The target is the gliding motility-associated protein GldM C-terminal domain-containing protein from a Flavobacteriales bacterium.

Target sequence: MPRSLLLALALPCASFALAQVSECPTYHRFNCERSGDARFSVNGQSRSAMVKIGEETELNIIVYRGQDYRISVCYDEKILGEGLAIRLVEKIRTNKPGGAKGDMIETEKVLWDNTEHDMVPSIEFSCTATKRIAVEVNAPGAAERKGKKAEIDIGCVGILIEHMPSPGIGF

Starting nanobody, numbered sequentially along the chain: QVQLVESGGGLVQPGGRLRLSCAASGFVDKIRIMQWYRQSPGTERELVAAIYLKTDETDYGDSVKGRFTISRDNAKTTVYLEMNSLKPEDTATYYCSAIAKNVKYWGRGTQVTVSS

Predicted starting complex, target first:
Amino acid sequence: MPRSLLLALALPCASFALAQVSECPTYHRFNCERSGDARFSVNGQSRSAMVKIGEETELNIIVYRGQDYRISVCYDEKILGEGLAIRLVEKIRTNKPGGAKGDMIETEKVLWDNTEHDMVPSIEFSCTATKRIAVEVNAPGAAERKGKKAEIDIGCVGILIEHMPSPGIGF
Amino acid sequence: QVQLVESGGGLVQPGGRLRLSCAASGFVDKIRIMQWYRQSPGTERELVAAIYLKTDETDYGDSVKGRFTISRDNAKTTVYLEMNSLKPEDTATYYCSAIAKNVKYWGRGTQVTVSS
Repeated sequence: MPRSLLLALALPCASFALAQVSECPTYHRFNCERSGDARFSVNGQSRSAMVKIGEETELNIIVYRGQDYRISVCYDEKILGEGLAIRLVEKIRTNKPGGAKGDMIETEKVLWDNTEHDMVPSIEFSCTATKRIAVEVNAPGAAERKGKKAEIDIGCVGILIEHMPSPGIGF
Repeated sequence: QVQLVESGGGLVQPGGRLRLSCAASGFVDKIRIMQWYRQSPGTERELVAAIYLKTDETDYGDSVKGRFTISRDNAKTTVYLEMNSLKPEDTATYYCSAIAKNVKYWGRGTQVTVSS
């Protein structure tokens, strides 16, 4: 039916949304700016995710003592809004005080929060102790600008992790 | 704002070659990454190649590695896609894309058809 073809071409906004969704699995590979420092290489824990505005998206990674890391987040502001909120947290499980045997409580230690650093999209740090951390991302949303789009604004986020051995140091 | 204009598409025989160009204008100083994508009817848009303008590092989609080369001019305003050993499955609309200040911009595309 030749006339069915016309519906596929109708909406520019739909085109942008479809293109974002279709590229999400590899978004970080091709859309994130690398550090330009040749000592860094891409860490295999780098990931892309589909992000819904108003929901927290989380990537858990292991960082190793003796490595320097750069973690950066990339996305299209036309889709997800300006100023993606990013936190690095360490999640700690302990026994629940006064709880039944085996009851656990999870607490968070915030290691870095970009809302305190001018909303920068990246951080570099030296890892002094091997640990599991979570990269937590929250999109403010273009829909918030007018508030009325009840429909889901969904877009791709790339979380690029780069690493290098920490310099041996001083002199 | 960034504007992107592709050119160089056309009809070519299998095994042939083409060179696509993408001219950027507007906030060109802010462009960090330039890319080529392609899309055939009924399929999802696919990344073909990317170039990181600060370092000249390049990356390629698996289906075109070894056959296609992305490059740029010295002024960093034009990006090229040299396509060699073209196959019928390379038939698609090719789109230029650029990332500037966390915004992704697209050109209107140029058609490449590989056919006997």

All structures and binding effects here are computed predictions, not experimental measurements.

## Step 1: position 30

The first mutation, in the binder's CDR1, is lysine 30 to arginine. The lysine has no lasting contact with the target. Predicted binding is essentially unchanged, and the starting design remains the reference. Arginine also stays clear of the target.

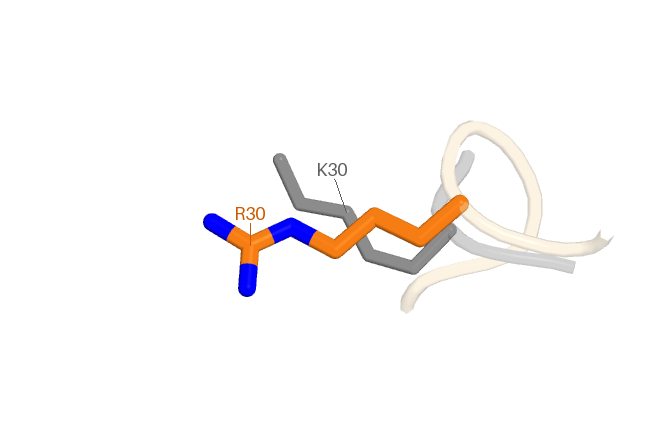
Lysine 30 to arginine, with no target residue near enough to draw; close-ups show old side chains in gray, new ones in orange and target residues in blue. Here and below, any dashes link polar atoms that lie close in one sampled model; a bond that most other predictions lack is treated as absent in the text.

## Step 2: position 57

In CDR2, glutamate 57, which only grazes target Arg34, is changed to aspartate. The mutation is predicted to be tolerated, without gain, and is not kept. Aspartate offers the same charge and an equally faint contact.

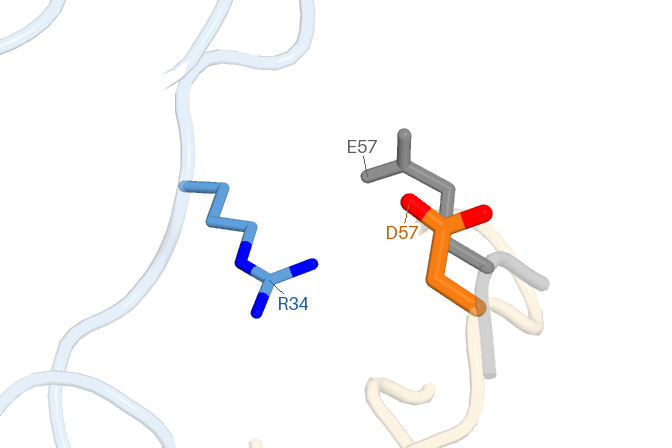
Glutamate 57 to aspartate, beside target Arg34.

## Step 3: positions 99 and 102

CDR3 takes two mutations, isoleucine 99 to proline and asparagine 102 to aspartate. Ile99 rests against target Asn31, while Asn102 lies against target Glu77 and shares a backbone hydrogen bond with it.

The variant is a poorer predicted binder and is dropped. It has no reliable pose. Proline may distort the loop, or aspartate may be repelled by the target's Glu77.

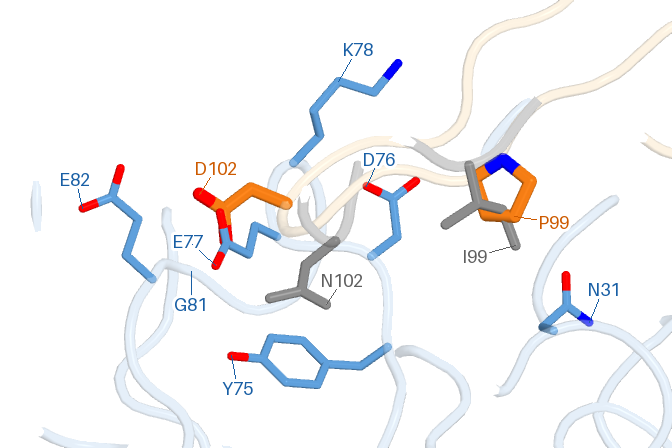
Isoleucine 99 to proline and asparagine 102 to aspartate, overlaid on the reference pose near target Asn31, Asp76 and Glu77.

## Step 4: position 52

This step mutates tyrosine 52 to glycine in CDR2. The tyrosine hydrogen-bonds to the backbone of target Arg29 and leans on target Arg34.

The variant outperforms in silico and becomes the reference. Glycine makes no steady contact, but binder Ile33 now reaches target Glu33, and binder Glu57 packs against target Arg34. Removing the bulky ring probably lets these neighbours settle closer to the target loop.

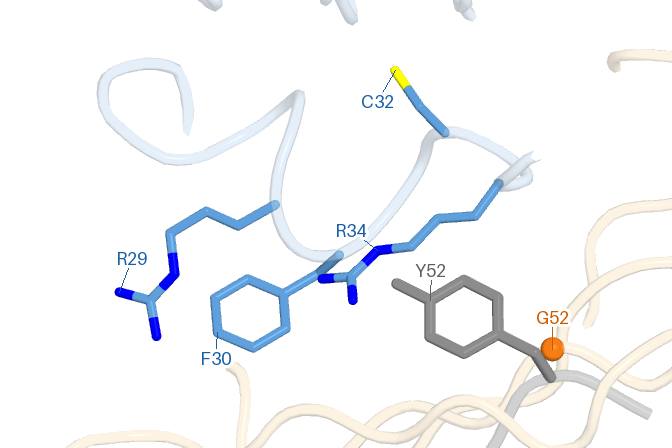
Tyrosine 52 to glycine, with target Arg29, Phe30, Cys32 and Arg34.

## Step 5: position 30

Lysine 30 to arginine is now made alongside Gly52, with the lysine still away from the target. It is predicted to be highly damaging and is discarded. The complex cannot be placed with confidence, and the contacts do not explain why a previously neutral mutation costs so much.

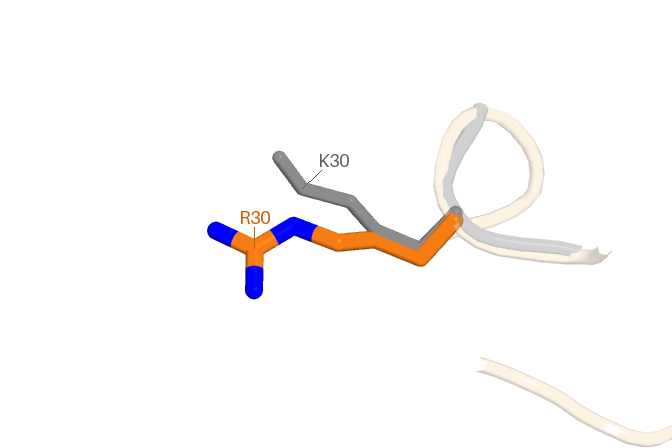
Lysine 30 to arginine on the reference pose, with no target residue in drawing range.

## Step 6: positions 30 and 102

Lysine 30 to arginine is paired with asparagine 102 to glutamine. Of the two old residues, only Asn102 touches the target, at Glu77. The pair underperforms badly in silico, so the reference stands. No dependable pose emerges, and since Arg30 alone already carries a large penalty, glutamine's share is unclear.

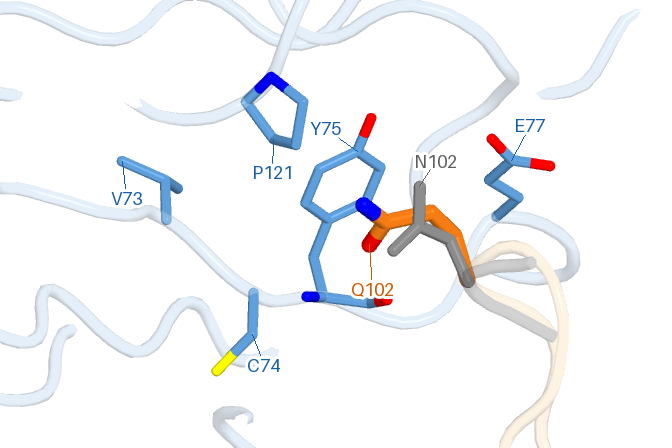
Asparagine 102 to glutamine on the reference pose, near target Val73, Tyr75 and Glu77.

## Step 7: position 102

Asparagine 102 to glutamine is made alone, at the backbone contact with target Glu77. The result is expected to be a much weaker binder and is set aside. Its placement is uncertain. Glutamine keeps the amide but adds a carbon, which this particular reference may not accommodate.

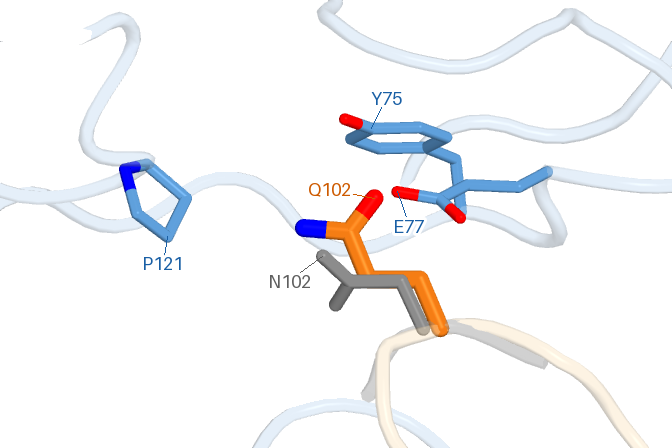
Asparagine 102 to glutamine on the reference pose, with target Tyr75, Glu77 and Pro121.

## Step 8: positions 100 and 102

Alanine 100 to isoleucine joins asparagine 102 to glutamine. Ala100 has no stable target contact, and Asn102 sits against target Glu77. Together the mutations are predicted to destabilize the complex greatly, and neither is retained. The pose is again unresolved; isoleucine does not offset the loss seen with glutamine alone.

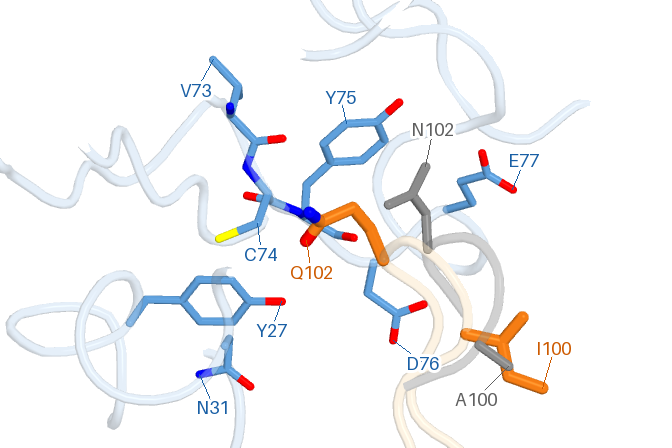
Alanine 100 to isoleucine and asparagine 102 to glutamine on the reference pose, near target Tyr27, Asn31, Tyr75 and Glu77.

## Step 9: position 101

The mutation is lysine 101 to histidine, at a CDR3 residue that just brushes target Glu77. This is a far poorer predicted binder, and the lysine stays. There is no trustworthy pose. Losing a positive charge near an acidic target segment could matter, but so faint a contact hardly explains the drop.

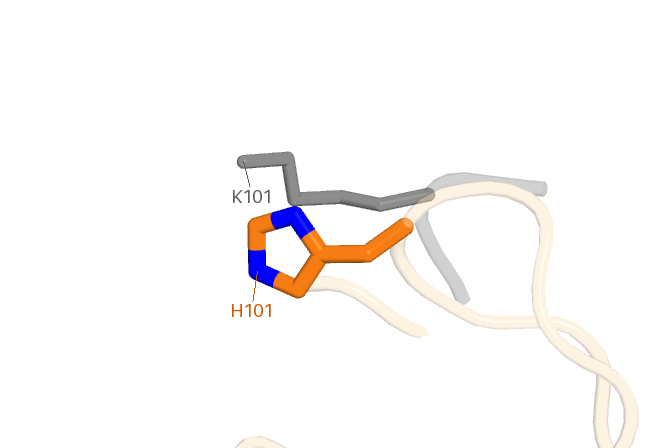
Lysine 101 to histidine on the reference pose, with no target residue close enough to show.

## Step 10: positions 32 and 99

Arginine 32 to lysine in CDR1 comes with isoleucine 99 to leucine. Arg32 packs against target Glu33 and forms a salt bridge with it, while Ile99 touches target Asn31.

The variant underperforms in silico and is not adopted. Its binding mode is uncertain. Charge and hydrophobicity are preserved, so side-chain shape may matter at one or both sites.

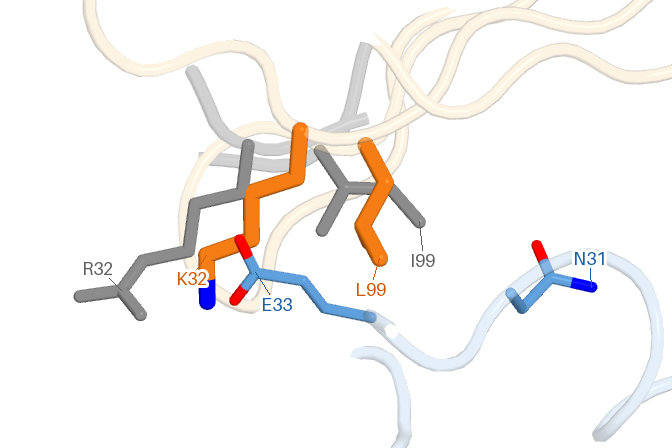
Arginine 32 to lysine and isoleucine 99 to leucine, with target Asn31 and Glu33.

## Step 11: positions 33 and 50

The mutations are isoleucine 33 to aspartate in CDR1 and alanine 50 to proline in CDR2. Ile33 lies along target Asn31, Cys32 and Glu33, and Ala50 meets target Phe30.

The combination is predicted to be severely damaging and is left behind. No convincing pose is found. Aspartate would replace a nonpolar contact with a charge beside target Glu33, and proline could disrupt the binder's strand; either might be responsible.

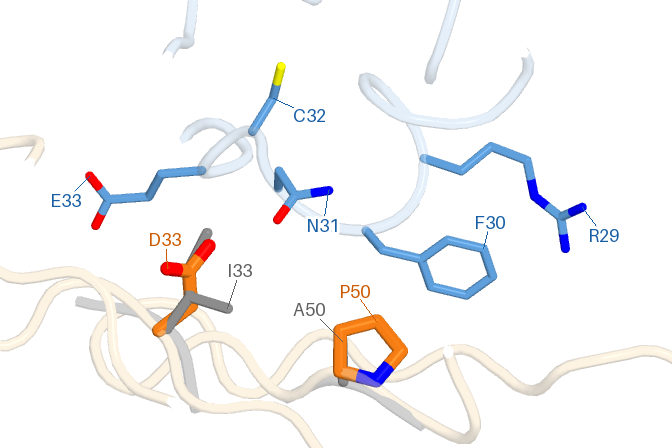
Isoleucine 33 to aspartate and alanine 50 to proline on the reference pose, beside target Arg29 through Glu33.

## Step 12: positions 101 and 102

Lysine 101 to arginine accompanies asparagine 102 to glutamine. Both old residues touch target Glu77, the lysine only lightly. Much weaker binding is expected, and the reference is unchanged. The pose is unreliable, and because glutamine alone does similar harm here, arginine's effect cannot be judged.

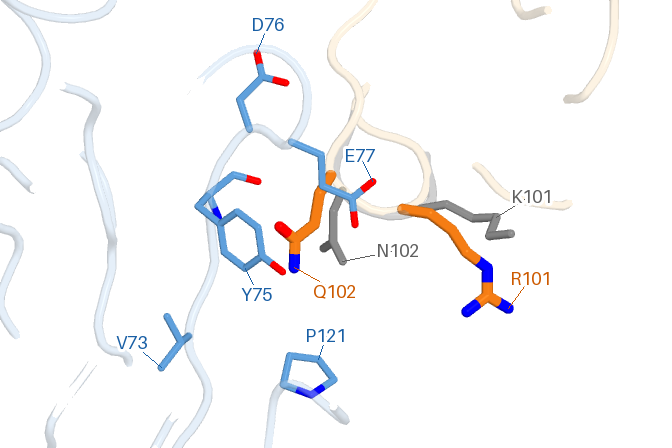
Lysine 101 to arginine and asparagine 102 to glutamine on the reference pose, near target Tyr75, Asp76 and Glu77.

## Step 13: positions 102 and 104

This step combines asparagine 102 to histidine with lysine 104 to tyrosine. Asn102 contacts target Glu77. Lys104 forms a salt bridge with target Glu23, hydrogen-bonds to target Asn31 and uses its backbone to bond with target Lys78.

The pair is predicted to destabilize the complex substantially and is rejected. The model yields no firm pose. Tyrosine cannot make the salt bridge, a plausible cause, though histidine may contribute.

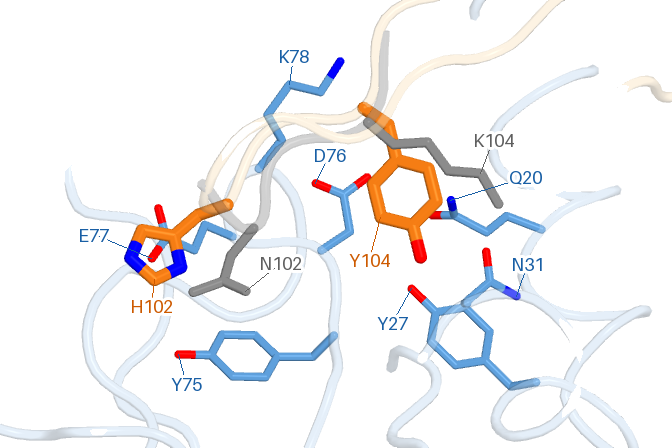
Asparagine 102 to histidine and lysine 104 to tyrosine on the reference pose, near target Tyr27, Asn31, Glu77 and Lys78.

## Step 14: positions 57 and 103

Glutamate 57 to aspartate returns, with valine 103 to threonine in CDR3. Glu57 now packs against target Arg34, and Val103 against target Lys78.

The variant is a better predicted binder and becomes the reference. Asp57 adds a salt bridge to target Arg34, while Thr103 keeps the contact with target Lys78. The shorter acid may be better placed now that Tyr52 is gone, and threonine may suit its polar surroundings, but the gain cannot be assigned to either alone.

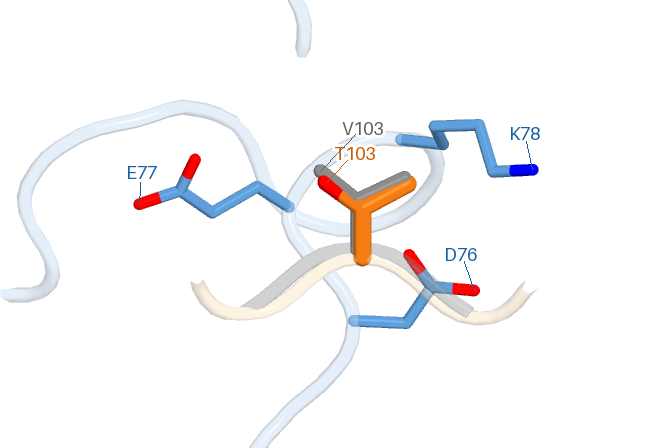
Valine 103 to threonine, with target Asp76, Glu77 and Lys78.

## Step 15: positions 52 and 102

Glycine 52 to glutamine is combined with asparagine 102 to glutamine. Gly52 has no steady target contact, and Asn102 still lies against target Glu77.

The pair is predicted to be advantageous and is carried forward. Gln52 hydrogen-bonds to the target backbone at Cys32 and Arg34 and packs against target Glu33 and Arg34, while binder Ile33 loses touch with target Glu33. Gln102 retains the contacts with target Glu77, bonds to the target backbone at Val73 and Tyr75, and rests on that tyrosine.

Both flexible amides seem long enough to reach exposed backbone. However, Gln102 fared poorly in every earlier variant, so its fit probably depends on the residues at 52, 57 or 103, and its own contribution is not isolated.

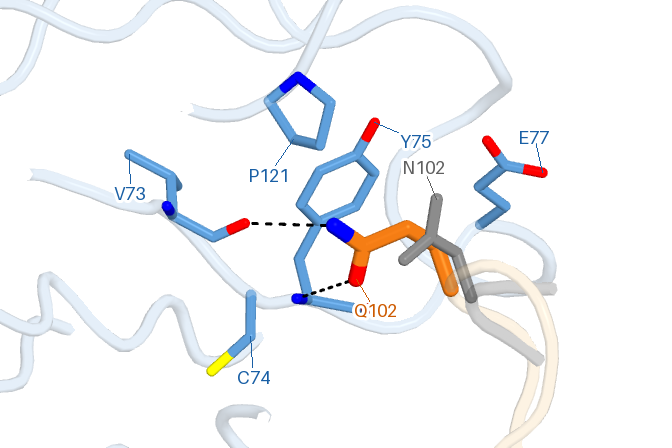
Asparagine 102 to glutamine, with target Val73, Cys74, Tyr75, Glu77 and Pro121.

## The resulting design

The best design carries tyrosine 52 to glutamine, glutamate 57 to aspartate, asparagine 102 to glutamine and valine 103 to threonine. It is a far better predicted binder than the start, with moderate confidence in the modelled interface.

Final sequence: QVQLVESGGGLVQPGGRLRLSCAASGFVDKIRIMQWYRQSPGTERELVAAIQLKTDDTDYGDSVKGRFTISRDNAKTTVYLEMNSLKPEDTATYYCSAIAKQTKYWGRGTQVTVSS

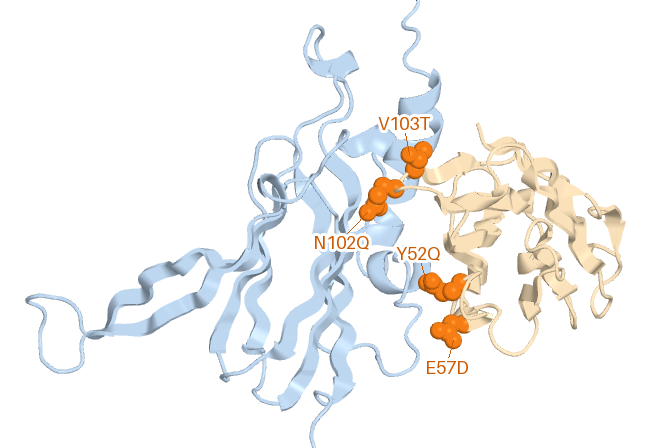
The final complex, with the target in pale blue, the binder in pale orange and the side chains that differ from the start as orange spheres.

## What the predictions favor

The predictions favor complementary charges across the target's Glu23 to Arg34 stretch: binder Lys104 for target Glu23, Arg32 for target Glu33, Asp57 for target Arg34 and Asp59 for target Arg29. Nonpolar binder residues Leu47 and Ala50 cover target Phe30, Ile33 and Ile99 flank target Asn31, and Gln35 hydrogen-bonds to both of these target residues. In the framework, Tyr37, Glu44 and Trp106 meet target Glu23, Ser22 and Phe16, respectively, although these contacts were never varied.

Exposed target backbone appears to suit neutral amides, as offered by binder Gln52 and Gln102 together with Asp57 and Thr103. The small, polar Thr103 fits against target Lys78.

The predictions argue against a tyrosine at binder position 52 and, less conclusively because they came in pairs, against prolines at 50 or 99, acids at 33 or 102, and loss of the charge at 104. On the Gly52 background, even Arg30, His101 and Gln102 each bring a large predicted loss, so a mutation that looks mild needs checking in the design that will carry it.